The target was a DUF433 domain-containing protein from Cyanobacteriota.

Target sequence: MGLVLKQEKPPLHADETGAVRVGQTRVLLETVVRAFQDGAPPEAIVQSYATLSLSDVYNAIGYYLRHRDAVETYLTQREQLAEAVEQRLDSVQSNLSSIRSRLLAQQNQ

Starting nanobody, numbered sequentially along the chain: QLQLVESGGGLVQAGGSMRLSCAASRNIKKLIMGWHRQAPGKQRELVAKIYKTKPEYADSVKGRFTISRDNTKNTVYLQMNSLKVEDTAVYYCAAQRKGIPFPYWGQGTQVTVSS

Predicted complex (target, then binder):
Amino acid sequence: MGLVLKQEKPPLHADETGAVRVGQTRVLLETVVRAFQDGAPPEAIVQSYATLSLSDVYNAIGYYLRHRDAVETYLTQREQLAEAVEQRLDSVQSNLSSIRSRLLAQQNQ
Amino acid sequence: QLQLVESGGGLVQAGGSMRLSCAASRNIKKLIMGWHRQAPGKQRELVAKIYKTKPEYADSVKGRFTISRDNTKNTVYLQMNSLKVEDTAVYYCAAQRKGIPFPYWGQGTQVTVSS
């Protein structure tokens, strides 16, 4: 009796907005791939996200390594979208944070 | 892999100023960047860190040190003013992707403040 080899799809799913997530989680593909590129081992990546499985992380990285150009194009587009959203949110949060900081400074004086 | 290279250290007289630089081999935009220091016989301590545009400082350096970043050059800086003898240490650049418990360290640069 030998090992039966099953065909498996990568554990990646696009949501309604086109964001690709890993496994049955909300963890974004860009999070896993960029951490890997920095040099973080998959074991460190899963420690950050209780819902990730180690196998899904390795498979997501394997998919990236087999499809570098397509995934890099996708990641670049995602990062540009996130930057535009963050700039808008940072403006709002800066206003609220300024108010909070003045209140905290009054308390600490 | 992410590599960090510090520069700008050296000898400076008390009351003087010095600027440290840390060049990263990869994009730093989504990283928490920081400076730590270790004086002889002491534990390494956080000096300053910055995520996006939000810096944080150790109490011992507030008002004297400024951390900044230039994402287009993948470089983070530490401007050190009003230096004191107790600022003498090896200064290390640090980087960590937010949420990933795997920090990266530079080799360190010596800062010596003479009286």

All structures and binding outcomes described here were computed, and none was measured.

The first mutant changed Phe102 to Pro in the binder's CDR3 and was expected to reduce affinity greatly against the starting baseline. Phenylalanine had rested on target Ala40, Pro41 and Ala44. The mutant could not be placed reliably, perhaps because proline constrained the loop.

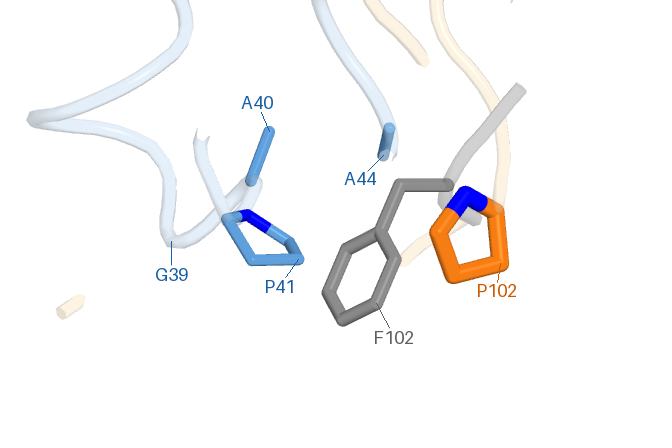
Phe102 to Pro near target Ala40, Pro41 and Ala44, with the old side chain gray, the new one orange and target residues blue. In every panel, a dashed line is a polar contact in that particular model; a bond that most other predictions lack is treated as absent in the text.

Changing Arg97 to Gly, also in CDR3, made the modelled interaction much weaker. Arginine had lain against target Arg34 and Ala35 and formed a salt bridge with Asp38 on the same helix. Glycine offered no side chain to replace these contacts, and no dependable pose emerged.

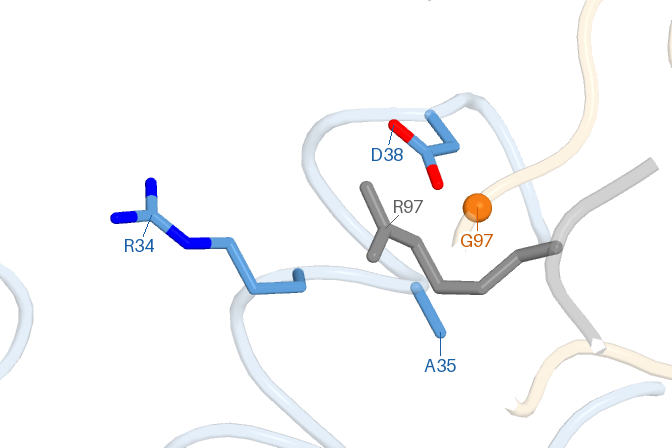
Arg97 to Gly, with target Arg34, Ala35 and Asp38.

The CDR3 mutant Ile100 to Tyr was far less likely to bind, by the model. Isoleucine had made hydrophobic contact with target Ala35 and Ile45. The mutant's placement was uncertain, but its ring may have been too large for that patch.

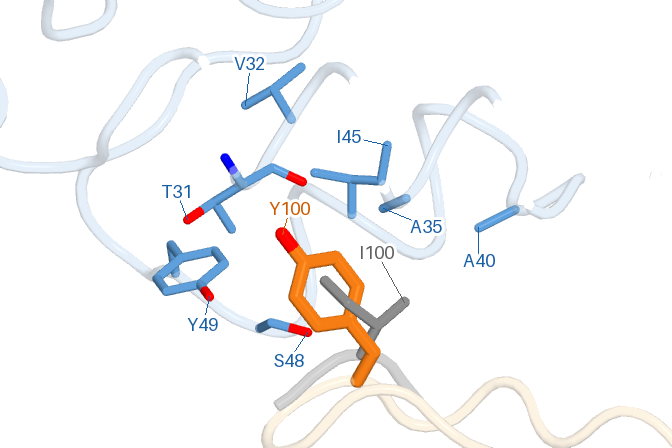
Ile100 to Tyr, laid onto the baseline pose near target Ala35 and Ile45.

The edit Arg97 to Trp was expected to reduce affinity. No clear pose resulted, and a bulky, neutral indole was presumably a poor substitute for arginine's charge pairing with target Asp38.

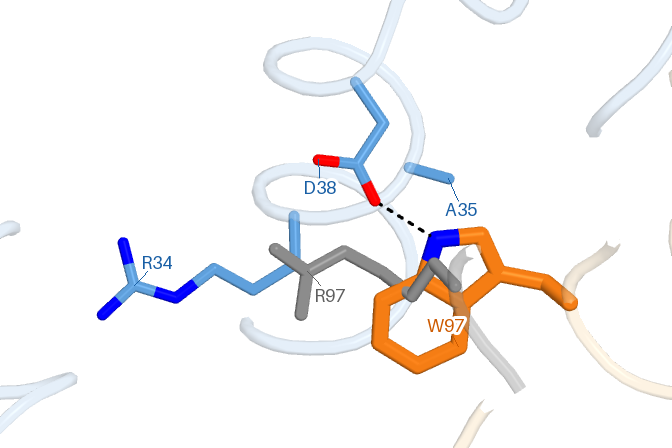
Arg97 to Trp beside target Arg34, Ala35 and Asp38.

With Ile100 to His, the modelled interaction weakened sharply. The binding geometry was unresolved, though a flat, polar ring plausibly suited target Ala35 and Ile45 less well than a branched hydrocarbon did.

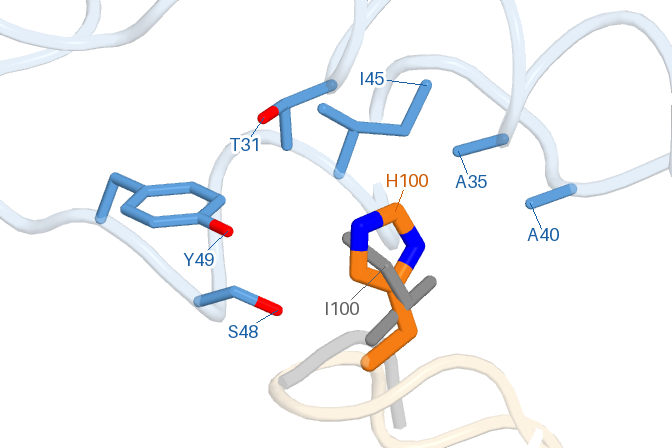
Ile100 to His, overlaid on the baseline pose near target Ala35 and Ile45.

Changing Arg97 to His left predicted affinity about the same, and the baseline kept arginine. Histidine still lay against target Arg34 and Ala35, and it met Asp38 with packing and a hydrogen bond, which may have compensated for the lost salt bridge. Elsewhere, binder Lys29 gained a salt bridge to target Glu86, while binder Arg26 lost some contact with target Gln37.

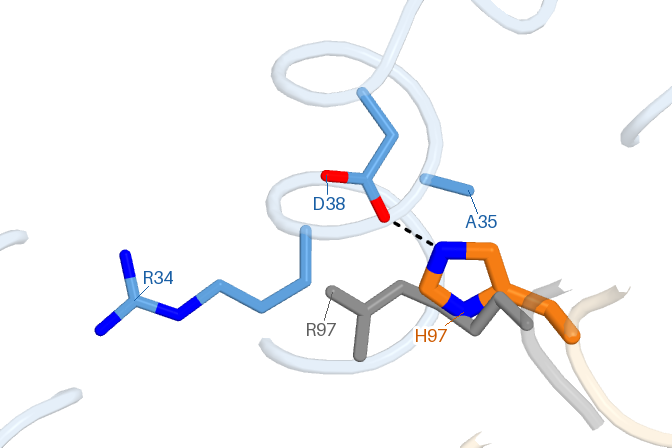
Arg97 to His, with target Arg34, Ala35 and Asp38.

In CDR2, the mutant Lys54 to Ser was about as likely to bind as the baseline, by the model, and was not retained. Neither side chain touched the target consistently.

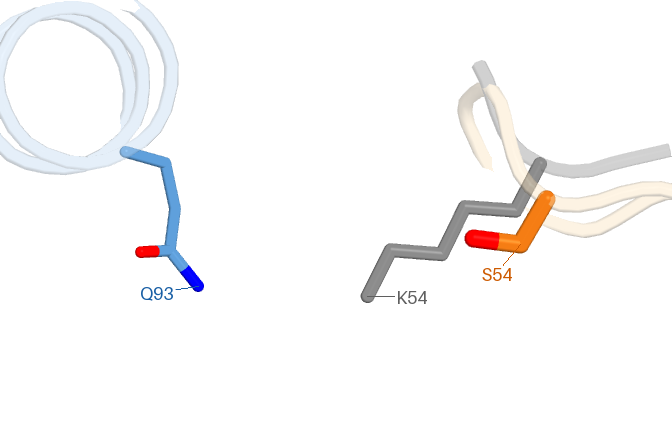
Lys54 to Ser, with target Gln93.

A large loss of affinity was expected from Ile100 to Trp. The model found no convincing pose. As with tyrosine and histidine, a ring seemed ill suited to the space beside target Ala35 and Ile45.

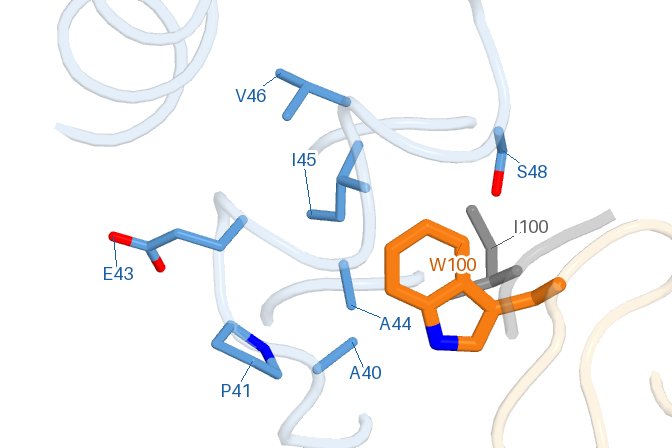
Ile100 to Trp, laid onto the baseline pose near target Ala40, Ala44 and Ile45.

The CDR3 edit Tyr104 to Ser left the modelled interaction about as strong and was not carried forward. Tyrosine had covered target Asp38 and Gly39 and hydrogen-bonded to the Ala40 backbone, whereas serine only grazed Asp38. The binder shifted, and its framework residue Leu2 lost contact with target Asp38. A new hydrogen bond from binder Tyr51 to target Glu86 and a salt bridge from binder Lys54 to target Asp90 may have offset these losses.

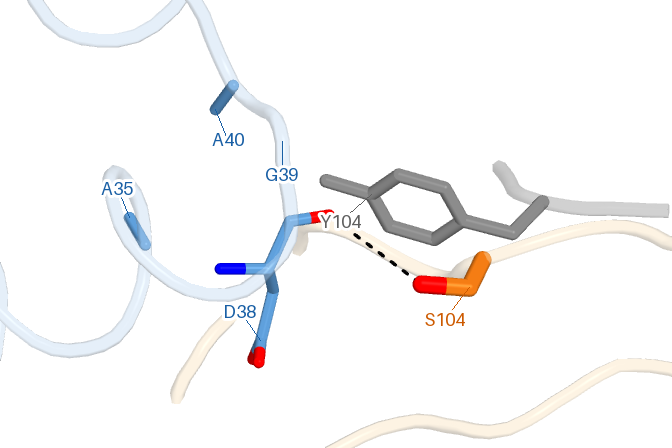
Tyr104 to Ser beside target Asp38, Gly39 and Ala40.

Changing Lys52 to Glu in CDR2 made binding less likely, by the model. Lysine had formed a salt bridge with target Glu86. Although the mutant had no reliable pose, reversing the charge would be expected to remove that attraction.

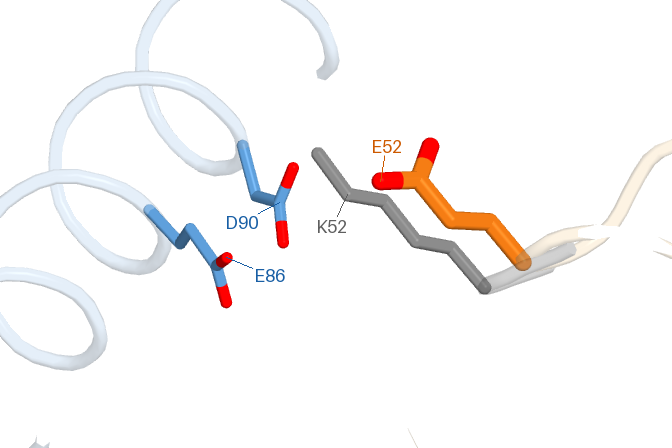
Lys52 to Glu, with target Glu86 and Asp90.

For Arg97 to Tyr, the modelled interaction became far weaker, with no settled pose. Tyrosine can donate a hydrogen bond, as histidine had to target Asp38, but its longer, rigid side chain may have put the donor out of position.

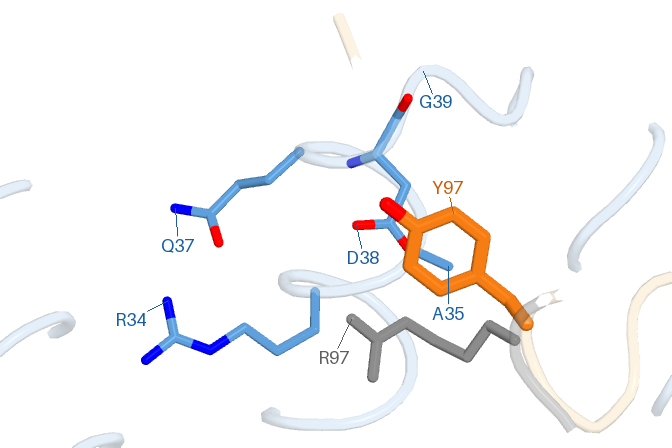
Arg97 to Tyr, overlaid on the baseline pose near target Arg34, Ala35 and Asp38.

The CDR1 edit Lys30 to Tyr was expected to enhance affinity, and this mutant became the baseline. A salt bridge to target Glu86 gave way to glancing contact with Ala82 and Glu86, an exchange that did not itself explain the gain.

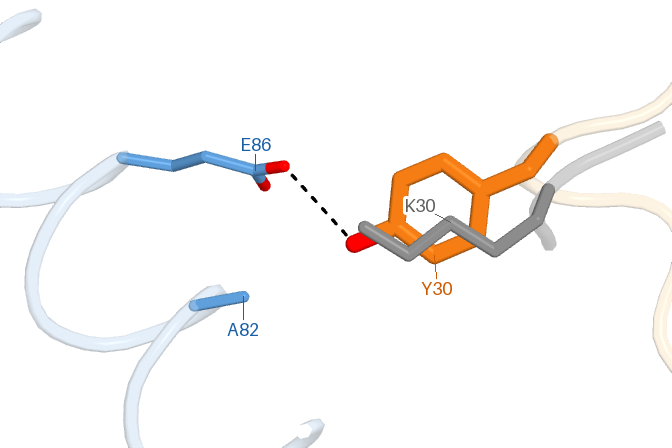
Lys30 to Tyr beside target Ala82 and Glu86.

On that background, Phe102 to Ile strengthened the modelled interaction and was also kept. Phenylalanine had spread over target Gly39, Ala40, Pro41 and Ala44, while isoleucine only brushed Ala35, Ala40 and Ser48. The benefit may have been indirect, since binder Tyr30 gained a hydrogen bond to target Glu83, and the backbone of binder Gly99 gained one to target Tyr49.

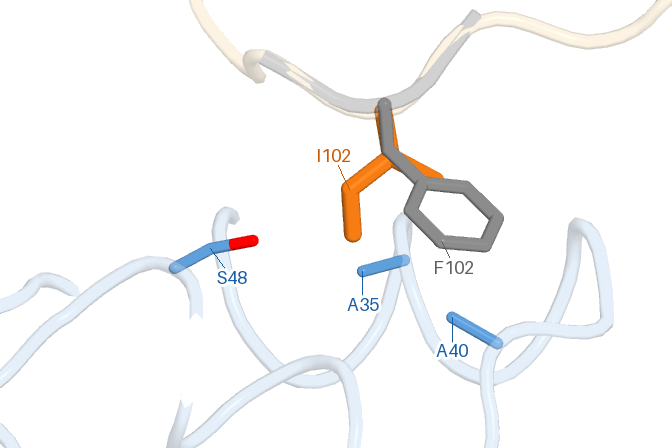
Phe102 to Ile, with the old binder laid onto the new pose near target Ala35, Ala40 and Ser48.

Against this new baseline, the mutant Arg97 to Ala was much less likely to bind, by the model. It could not be positioned with confidence, and a methyl group was probably too short to replace arginine's packing against target Arg34 or its polar link to Asp38.

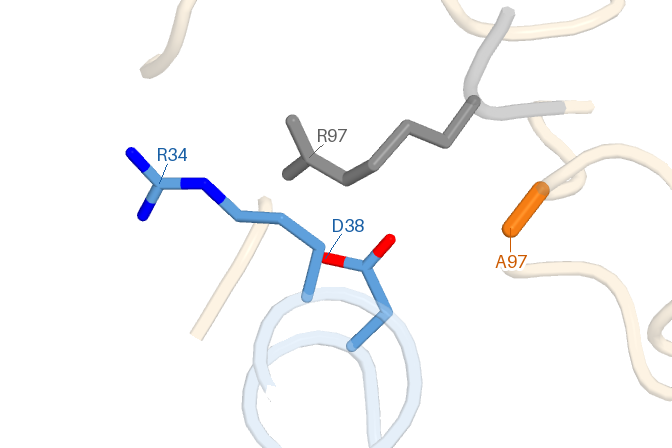
Arg97 to Ala, with target Arg34 and Asp38.

Changing Ile102 to Leu was expected to reduce affinity greatly. Leucine rested against target Ala40, but binder Tyr30 lost its hydrogen bond to target Glu83. Because the two side chains are isomers, the position of the branch seemed to matter, although the contacts hardly accounted for so large an effect.

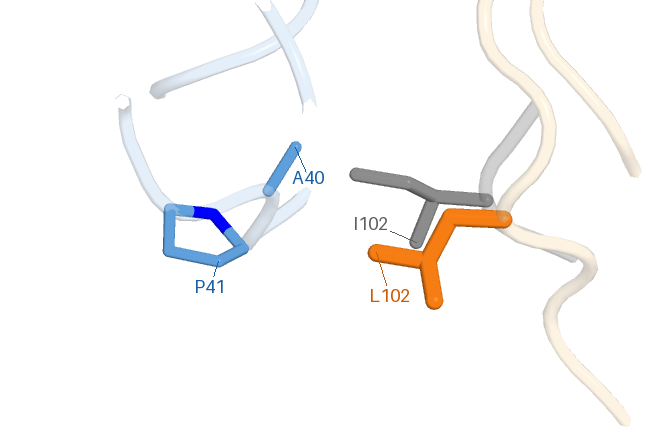
Ile102 to Leu, with the old binder laid onto the new pose near target Ala40 and Pro41.

With Lys52 to Tyr, the modelled interaction got much weaker. In this baseline, lysine formed salt bridges with target Glu83 and Glu86. The mutant gave no trustworthy pose, and together with the glutamate result this suggested a need for positive charge opposite that acidic helix.

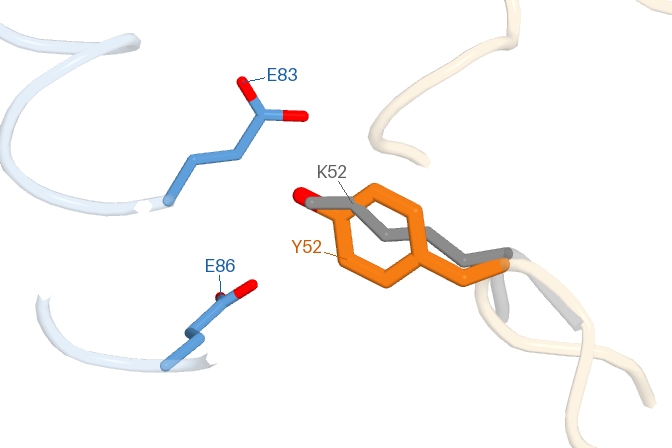
Lys52 to Tyr, overlaid on the baseline pose near target Glu83 and Glu86.

The CDR3 mutant Pro101 to Lys was more likely to bind, by the model, and became the baseline. Lysine preserved proline's contact with target Tyr49 and added backbone hydrogen bonds to Ser48 and Tyr49. Replacing proline frees a backbone NH and loosens the loop, which may have mattered more than the added charge. The gain came even though binder Ile100 lost contact with target Ala35 and binder Tyr104 lost its hydrogen bond to target Ala40.

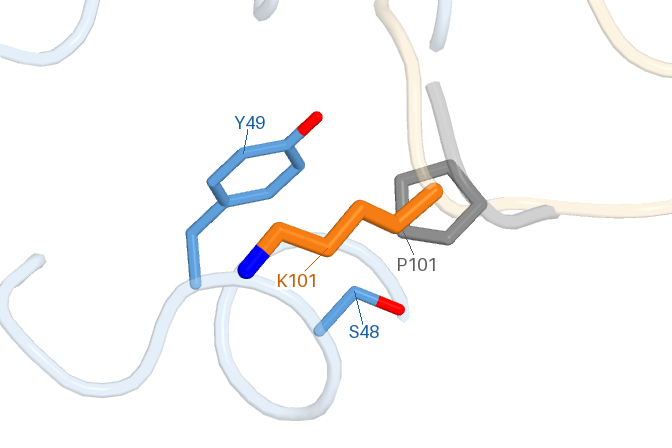
Pro101 to Lys beside target Ser48 and Tyr49.

The best design in the series combined Lys30 to Tyr, Pro101 to Lys and Phe102 to Ile. Its modelled interaction was far stronger than that of the start, and its interface was predicted with moderate confidence.

Final sequence: QLQLVESGGGLVQAGGSMRLSCAASRNIKYLIMGWHRQAPGKQRELVAKIYKTKPEYADSVKGRFTISRDNTKNTVYLQMNSLKVEDTAVYYCAAQRKGIKIPYWGQGTQVTVSS

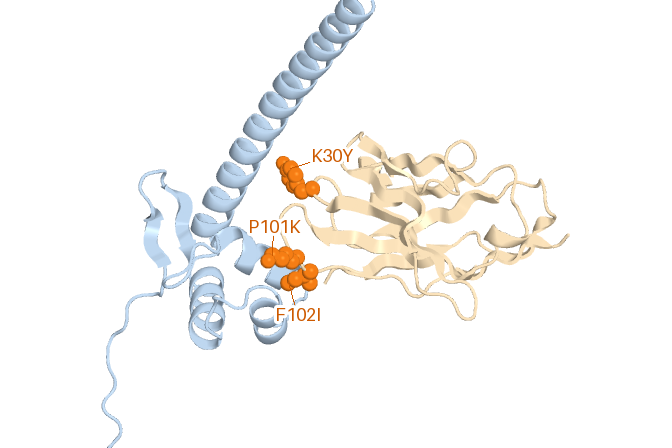
The final complex, with the target pale blue, the binder pale orange and the changed side chains Tyr30, Lys101 and Ile102 as orange spheres.

Overall, the predictions favored a binder whose CDR3 fitted the target surface between Thr31 and Tyr49. Binder position 97 called for a well-placed polar partner for target Asp38: arginine and histidine served about equally, while glycine, alanine, tryptophan and tyrosine fared worse. Isoleucine was preferred at 100 and 102, where it finally lay against target Thr31 and against target Ala40, Ile45 and Ser48, respectively. At 101, lysine with a backbone free to hydrogen-bond outranked proline. Binder Leu2 and Arg26 also engaged target Asp38 but were never varied, whereas positions 54 and 104 each tolerated serine in the starting design.

Along the target's acidic helix, the predictions favored tyrosine at binder position 30, which in the final model contacted target Glu79 and Glu83, and a positive lysine at 52, facing target Glu83 and Glu86. They argued against removing that charge, putting aromatic rings at 100, or placing proline or leucine at 102.